User: The target is a phosphatidylethanolamine-binding protein from Pseudomonadota.

Target sequence: MKRTLFLALAALLAGNAMAFELTSPDPDVKTGHPMTKAQEYKGFGCSGDNLSPALEWKNAPAGTRSYAVTVYDPDAPTGSGWWHWVVYDIPATATGLPAGAALKTPLPAGAKQGRNDYGDRNFGGACPPAGDKPHHYIFTVYALKVDKLDVPEDGSAALIGFNIQYNKLGLAKLTTTYSR

Starting minibinder: QSQEELLEELMELMMQLMKRGGDQFDDLFQEFWQVQQRRDDAAANRYGSAADDAYLAAQIRQLIAAARRRQ

Here is the predicted structure of the unmutated complex.
């Protein structure tokens, strides 16, 4: 019976479509895949374009009032990793961030950037030591239960990160690599 | 005591340390962050085992003790 087959297929597809998901339309920005020099830092001996990738998300948990996005390298040889990007107060109506966010295209209204571990309030691209095994770059979108984080304008990545954890409803990740 | 109840206790203690300022919060944050990354990875991949849960609960209890000593 053709209707029975459609119902079984629809049930499988509906189940998969309900997960909170983070992707990029850039084919080089997906889990397990190396990024290109587009996302390499400009500075510290690196000569990339320092461009944040486009990010898209869907199926956020019910009750989401805002989003935060982070990029973190746990492999950096610092004892505490490296925070490449911290974006918060992203409005609940947003479904992503554009490529080159805040540099080439404005952030969604109300969104703010914390200081990364390069010391700037922007996206700081990958700059792993030459010859290292590929580093992992964890892009995370957090769905938050508050409209705005209660953090000072000059708050550190650690302070903002703790407030994200305190207010999260859910998250989605995509993990790229980079080596040079 | 569930892992989530332990985390709520830890987060309240760390909020108190954060409000005092200084390096006592920053010292704990890195370990807290490692625990949260492991928990967030389990949630995102829709997996977990009893051994992983017990290990994480033990780490959270040690962080609670460390935070209480800093009070």
């Amino acid at each position: 019976m053709k209707r029975t087959l459609f119902l079984a297929l629809a049930a499988l597809l509906a189940g998969n479509a309900m997960a909170f998901e983070l992707t990029s339309p850039d084919p080089d920005v997906k889990t397990g895949h190396p990024m290109t020099k587009a996302q390499e830092y400009k500075g510290f001996g690196c000569s990339g374009d320092n461009l944040s990738p486009a990010l898209e998300w869907k199926n956020a948990p019910a009750g989401t009032r805002s989003y935060a996005v982070t990029v973190y390298d746990p492999d950096a040889p610092t004892g505490s990793g490296w925070w490449h990007w911290v974006v918060y107060d992203i409005p609940a109506t947003a479904t992503g961030l554009p490529a080159g966010a805040a540099l080439k295209t404005p952030l969604p209204a109300g969104a703010k950037q914390g200081r990364n571990d390069y010391g700037d309030r922007n996206f700081g691209g990958a700059c792993p030591p030459a010859g290292d095994k590929p580093h992992h770059y964890i892009f995370t979108v957090y769905a938050l239960k508050v409209d705005k984080l209660d953090v000072p304008e000059d708050g550190s990545a650690a302070l903002i990160g703790f407030n994200i954890q305190y207010n999260k409803l859910g998250l989605a990740k995509l993990t790229t690599t980079y080596s040079r | 005591q569930s892992q989530e109840e332990l985390l709520e206790e830890l987060m309240e203690l760390m909020m108190q340390l954060m409000k005092r300022g200084g390096d006592q919060f920053d010292d704990l944050f890195q370990e807290f962050w490692q625990v949260q990354q492991r928990r967030d990875d389990a949630a995102a991949n829709r997996y977990g085992s009893a051994a992983d849960d017990a290990y994480l609960a033990a780490q959270i209890r040690q962080l609670i003790a460390a935070a209480r000593r800093r009070q």

Where does the binder sit?

Reply: Its first two helices cover a target helix bearing Leu159, Phe162, Gln165 and Tyr166, and reach the target's Tyr72, Trp83 and two lysines. Every structure and outcome here is predicted rather than measured.

User: Binder Glu12 hydrogen-bonds to target Tyr166, Met14 contacts target Phe162, and Asp40 salt-bridges to target Lys168. Do tyrosine, tryptophan and histidine in their respective places weaken the interaction?

Reply: Yes, predicted binding falls sharply. No reliable pose emerges, so no single substitution can be blamed.

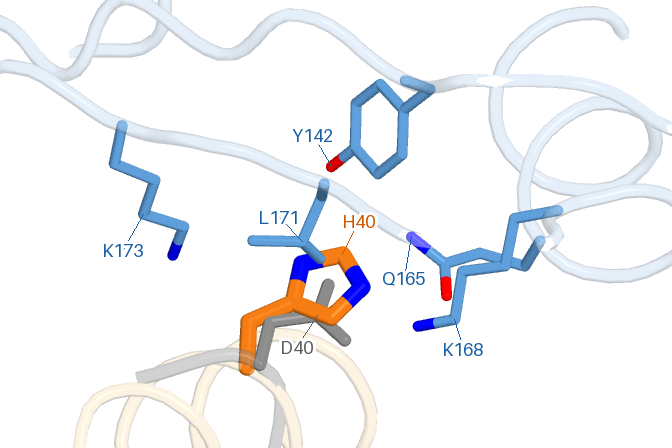
Histidine (orange) in place of Asp40 (gray), overlaid on the earlier pose, with target Lys168, Leu171 and Lys173 (blue). The close-ups each come from a single predicted structure, whose polar contacts are dashed; the description keeps to bonds found in a majority of the models.

User: Binder Trp33 lies against target Tyr72, Trp83 and Gln165. Is a variant with leucine there, histidine in place of Glu12 and glutamate in place of Met14 an improvement?

Reply: No, it's a large predicted step backward, with no dependable pose. Shrinking the aromatic side chain or putting charge beside target Phe162 could each hurt.

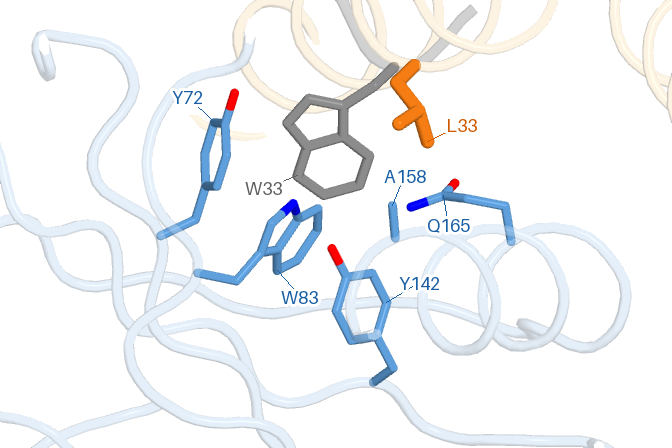
Leucine in place of Trp33, with target Tyr72 and Trp83.

User: Binder Phe29 contacts target Trp83, Ala158, Gly161 and Phe162. How's binding affected by glutamine there and asparagine in place of Asp40?

Reply: It isn't, really, in the prediction. The pose shifts, Gln29 keeps only target Ala158, and the Asp40 salt bridge disappears. Binder Trp33 gains a hydrogen bond to target Ala158's backbone, perhaps compensating.

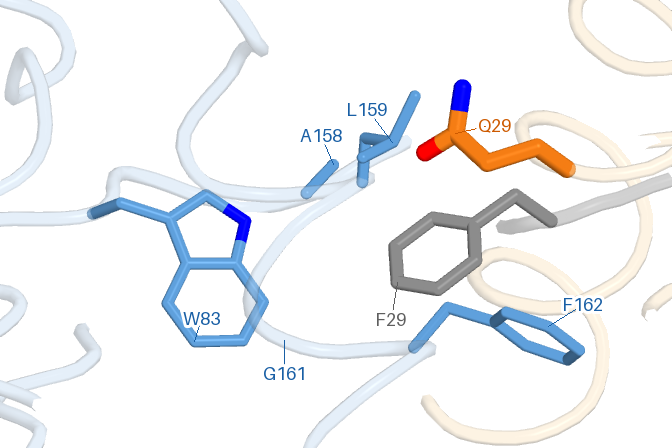
Glutamine in place of Phe29, with target Trp83, Ala158 and Phe162.

User: Binder Gln36 hydrogen-bonds to target Gln165. Is binding worse or better with isoleucine there and asparagine in place of Asp40?

Reply: Worse, as modelled, and the pose is uncertain. Asn40 is tolerated in the previous variant, casting suspicion on isoleucine, whose side chain cannot hydrogen-bond.

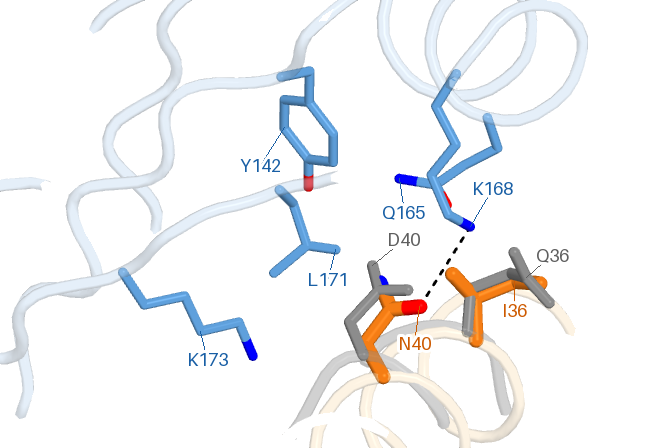
Isoleucine and asparagine in place of Gln36 and Asp40, with target Gln165 and Lys168.

User: Binder Met11 touches target Phe162 and Tyr166, while Ala44 has no steady partner. Are valine in place of Met11, tyrosine in place of Gln36 and lysine in place of Ala44 neutral together?

Reply: No, they're predicted to be very detrimental. Without a trustworthy pose, the cause is unclear.

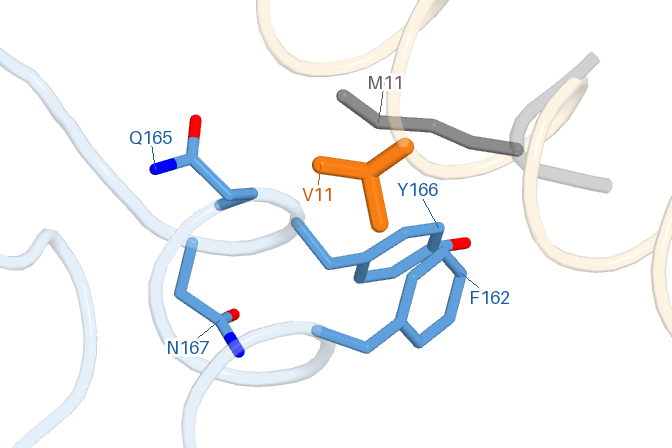
Valine in place of Met11, overlaid on the earlier pose, with target Phe162 and Tyr166.

User: Describe binding with tyrosines in place of the packed Phe29 and salt-bridged Asp40, plus serine in place of Ala44.

Reply: This variant is expected to bind more weakly than the incumbent, still the starting design. Its placement is unresolved, though either tyrosine might crowd the interface.

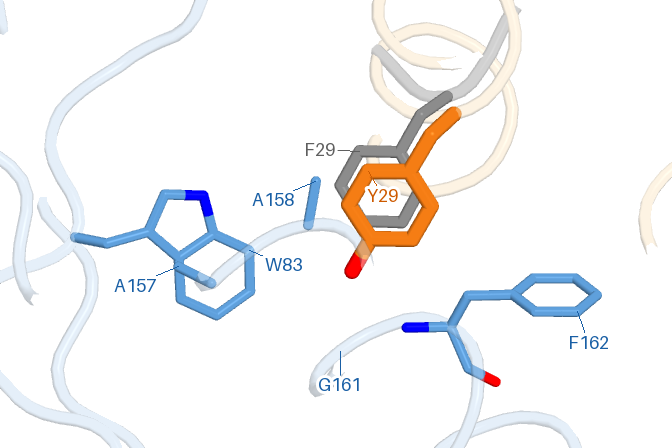
Tyrosine in place of Phe29, overlaid on the earlier pose, with target Trp83 and Phe162.

User: Binder Asp23 and Asp26 make no steady target contact. Do histidine in place of Asp23 and serine in place of Asp26 weaken the interaction?

Reply: No, the predicted interaction tightens greatly, making this the incumbent. Ser26 grazes target Ser156 and Ala158, while binder Gln30 gains hydrogen bonds to target Tyr72 and the Ser80 backbone. Removing negative charge near target Asp154 may let the helix settle, though neither substitution is tested alone.

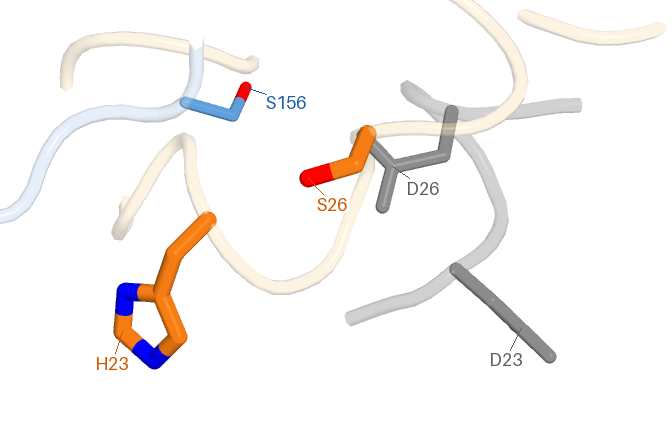
Histidine and serine in place of Asp23 and Asp26, with target Ser156.

User: Is leucine in place of Met14, against target Phe162, an improvement alongside threonines in place of the noncontacting Ser2 and Gly48?

Reply: No, it's computed to be on par, so the incumbent stays. Leucine keeps the hydrophobic contact, apparently an even swap, and binder Ser26 gains a hydrogen bond to target Ser156.

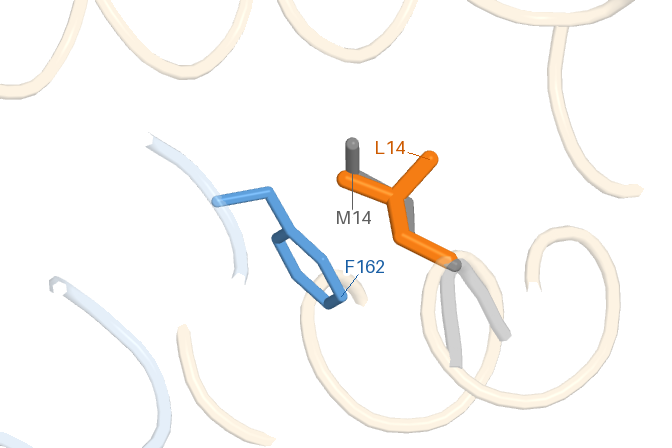
Leucine in place of Met14, with target Phe162.

User: How's binding affected by threonine in place of Ser2 and glutamate in place of Ser26, which brushes target Ser156 and Ala158?

Reply: Very negatively, by prediction. Glu26 still brushes both, but binder Gln30 loses its new hydrogen bonds. With Thr2 tolerated earlier, position 26 probably disfavors acids, which also fits the original aspartate.

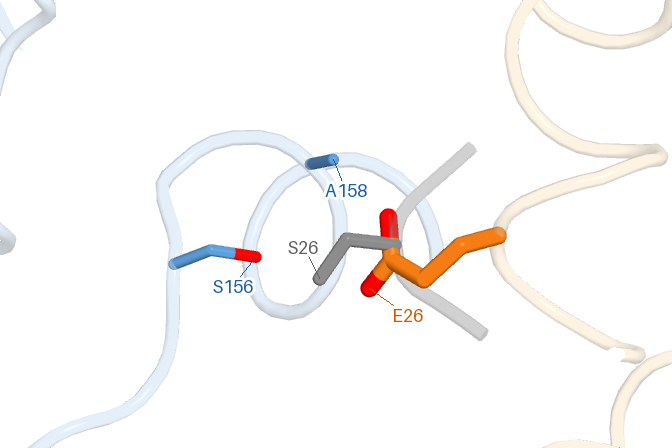
Glutamate in place of Ser26, with target Ser156 and Ala158.

User: Binder Gly22, in a loop, skims target Leu159, and Gln71 has no steady contact. Is binding worse or better with proline in place of Gly22 and leucines in place of Met14 and Gln71?

Reply: Better, as predicted, and all three carry forward. Leu14 stays on target Phe162, while binder Pro22 and His23 settle against target Pro152, and Ser26 hydrogen-bonds to target Ser156. Proline may stiffen the loop favorably, though its effect isn't isolated.

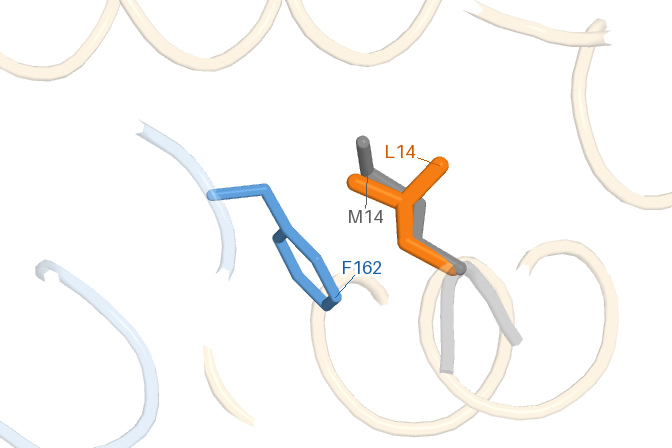
Leucine in place of Met14, with target Phe162.

User: Binder Glu12 now only grazes target Tyr166, and Tyr47 and Ala50 lack steady contacts. Are aspartates in place of Glu12 and Tyr47, with proline in place of Ala50, neutral?

Reply: Yes, neutral in the model, so the incumbent stands. None of the new residues engages the target, suggesting these positions are peripheral.

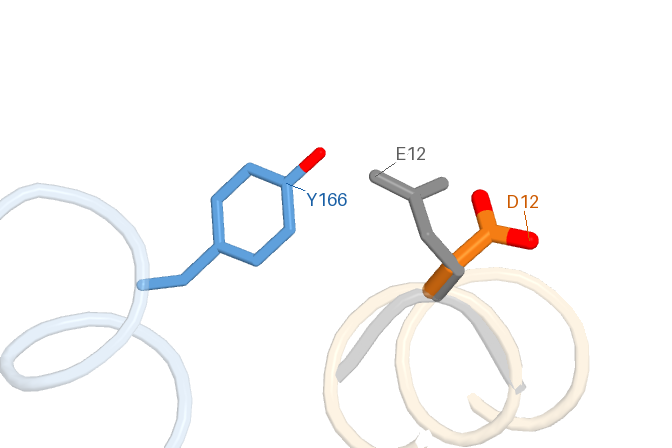
Aspartate in place of Glu12, with target Tyr166.

User: Binder His23 touches target Pro152 and hydrogen-bonds to target Asp154. Describe binding with glutamate there and aspartate in place of Glu12.

Reply: It's predicted to be weaker than the incumbent's. Glu23 puts negative charge beside target Asp154, and since Asp12 is tolerated earlier, repulsion is the likely cause.

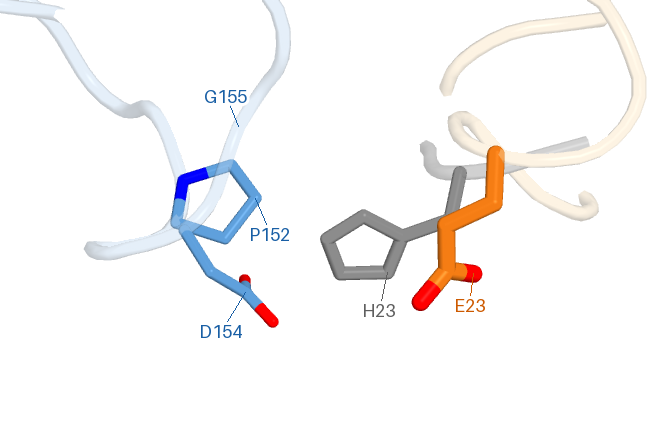
Glutamate in place of His23, with target Pro152 and Asp154.

User: Binder Leu14 rests on target Phe162, and Gln34 hydrogen-bonds to target Gly79's backbone. Do aspartate in place of Leu14 and serine in place of Gln34 weaken the interaction?

Reply: Yes, severely in the prediction, leaving no convincing pose. As with Glu14, a charge probably suits the aromatic ring poorly, though Ser34 may contribute.

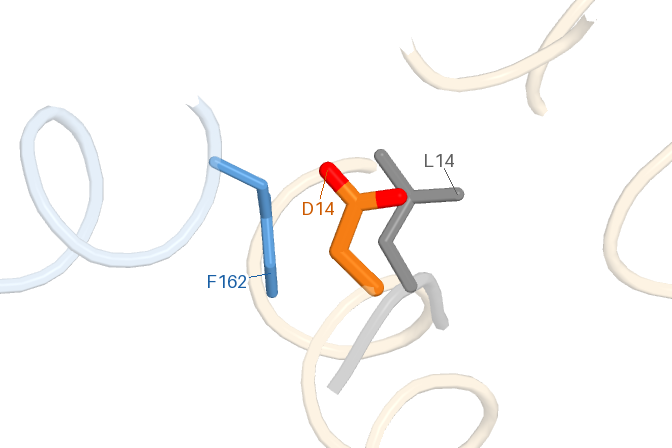
Aspartate in place of Leu14, overlaid on the earlier pose, with target Phe162.

User: Binder Met15 contacts target Phe162 and Tyr166. Is a variant with isoleucine there, valine in place of Glu12 and histidine in place of Gln34 an improvement?

Reply: No, it's a predicted step backward. Ile15 keeps both partners, Val12 has none, and His34 bonds to target Tyr72 instead of Gly79. Binder Met11 and Gln37 lose packing on target Phe162 and Tyr72 respectively, which may explain the decline.

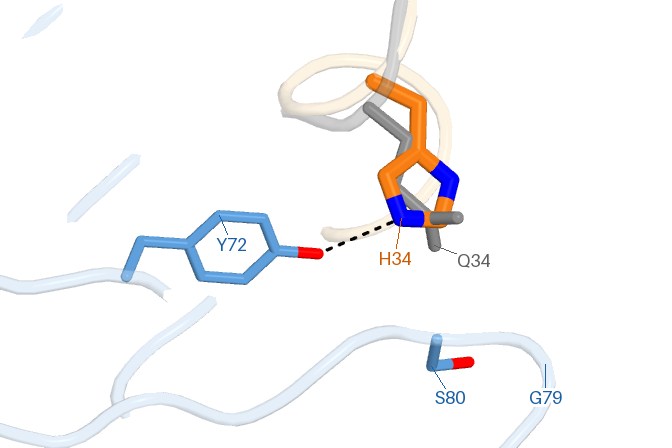
Histidine in place of Gln34, with target Tyr72, Gly79 and Ser80.

User: Binder Gln37 leans on target Tyr72 and hydrogen-bonds to target Lys173. How's binding affected by asparagine there and valine in place of Met11?

Reply: Negatively, by a wide computed margin. Val11 keeps methionine's partners and Asn37 bonds to target Tyr72 and the Pro74 backbone, but the binder shifts and its loop leaves target Pro152 and Asp154. The shorter side chains may favor a poorer seating.

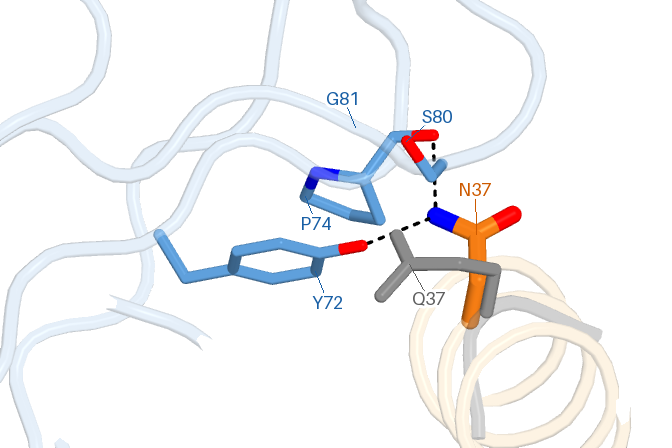
Asparagine in place of Gln37, with the old binder overlaid on the new pose beside target Tyr72 and Pro74.

User: Binder Met18 contacts target Leu159, Phe162 and Asn163, and binder Phe32 contacts target Phe162 and Gln165. Is binding worse or better with histidine in place of Met18, tyrosine in place of His23 and leucine in place of Phe32?

Reply: Far worse, as modelled, with no settled pose. Disturbed packing around target Phe162 or a disrupted loop could be responsible.

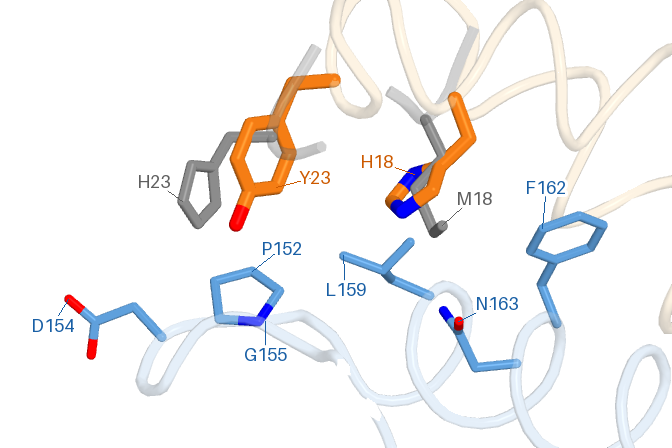
Histidine and tyrosine in place of Met18 and His23, with target Asp154, Leu159 and Phe162.

User: Which design is best overall?

Reply: The one with Leu14, Pro22, His23, Ser26 and Leu71, predicted to bind far better than the start: QSQEELLEELMELLMQLMKRGPHQFSDLFQEFWQVQQRRDDAAANRYGSAADDAYLAAQIRQLIAAARRRL

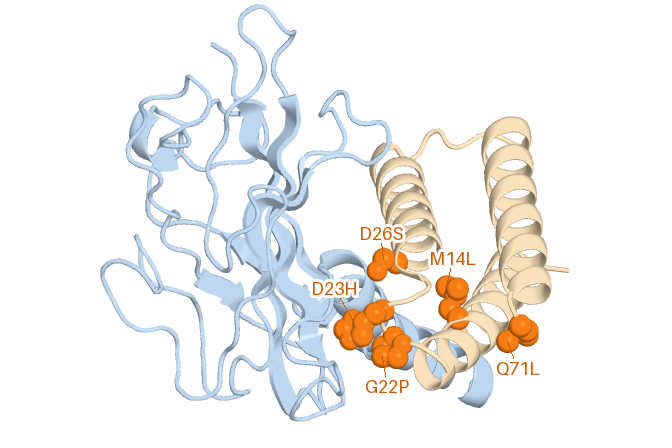
The final complex, with the target pale blue, the binder pale orange and changed side chains as orange spheres.

User: What does this target want from a binder?

Reply: The predictions favor hydrophobic side chains around target Phe162, here binder Met11, Leu14, Met15, Met18, Phe29 and Phe32, although one variant tolerates glutamine at 29. The binder's large aromatic Trp33 sits against target Tyr72 and Trp83. Around it, binder glutamines 30, 34, 36 and 37 supply hydrogen bonds, and Asp40 pairs with target Lys173.

The predicted gains center on the binder's turn into its second helix, with proline at 22, histidine at 23 and a small polar serine at 26. Because substitutions come in groups, these individual preferences are inferences. The predictions argue against acids at binder positions 14, 23 and 26, and for caution in replacing Trp33 or the neighboring glutamines.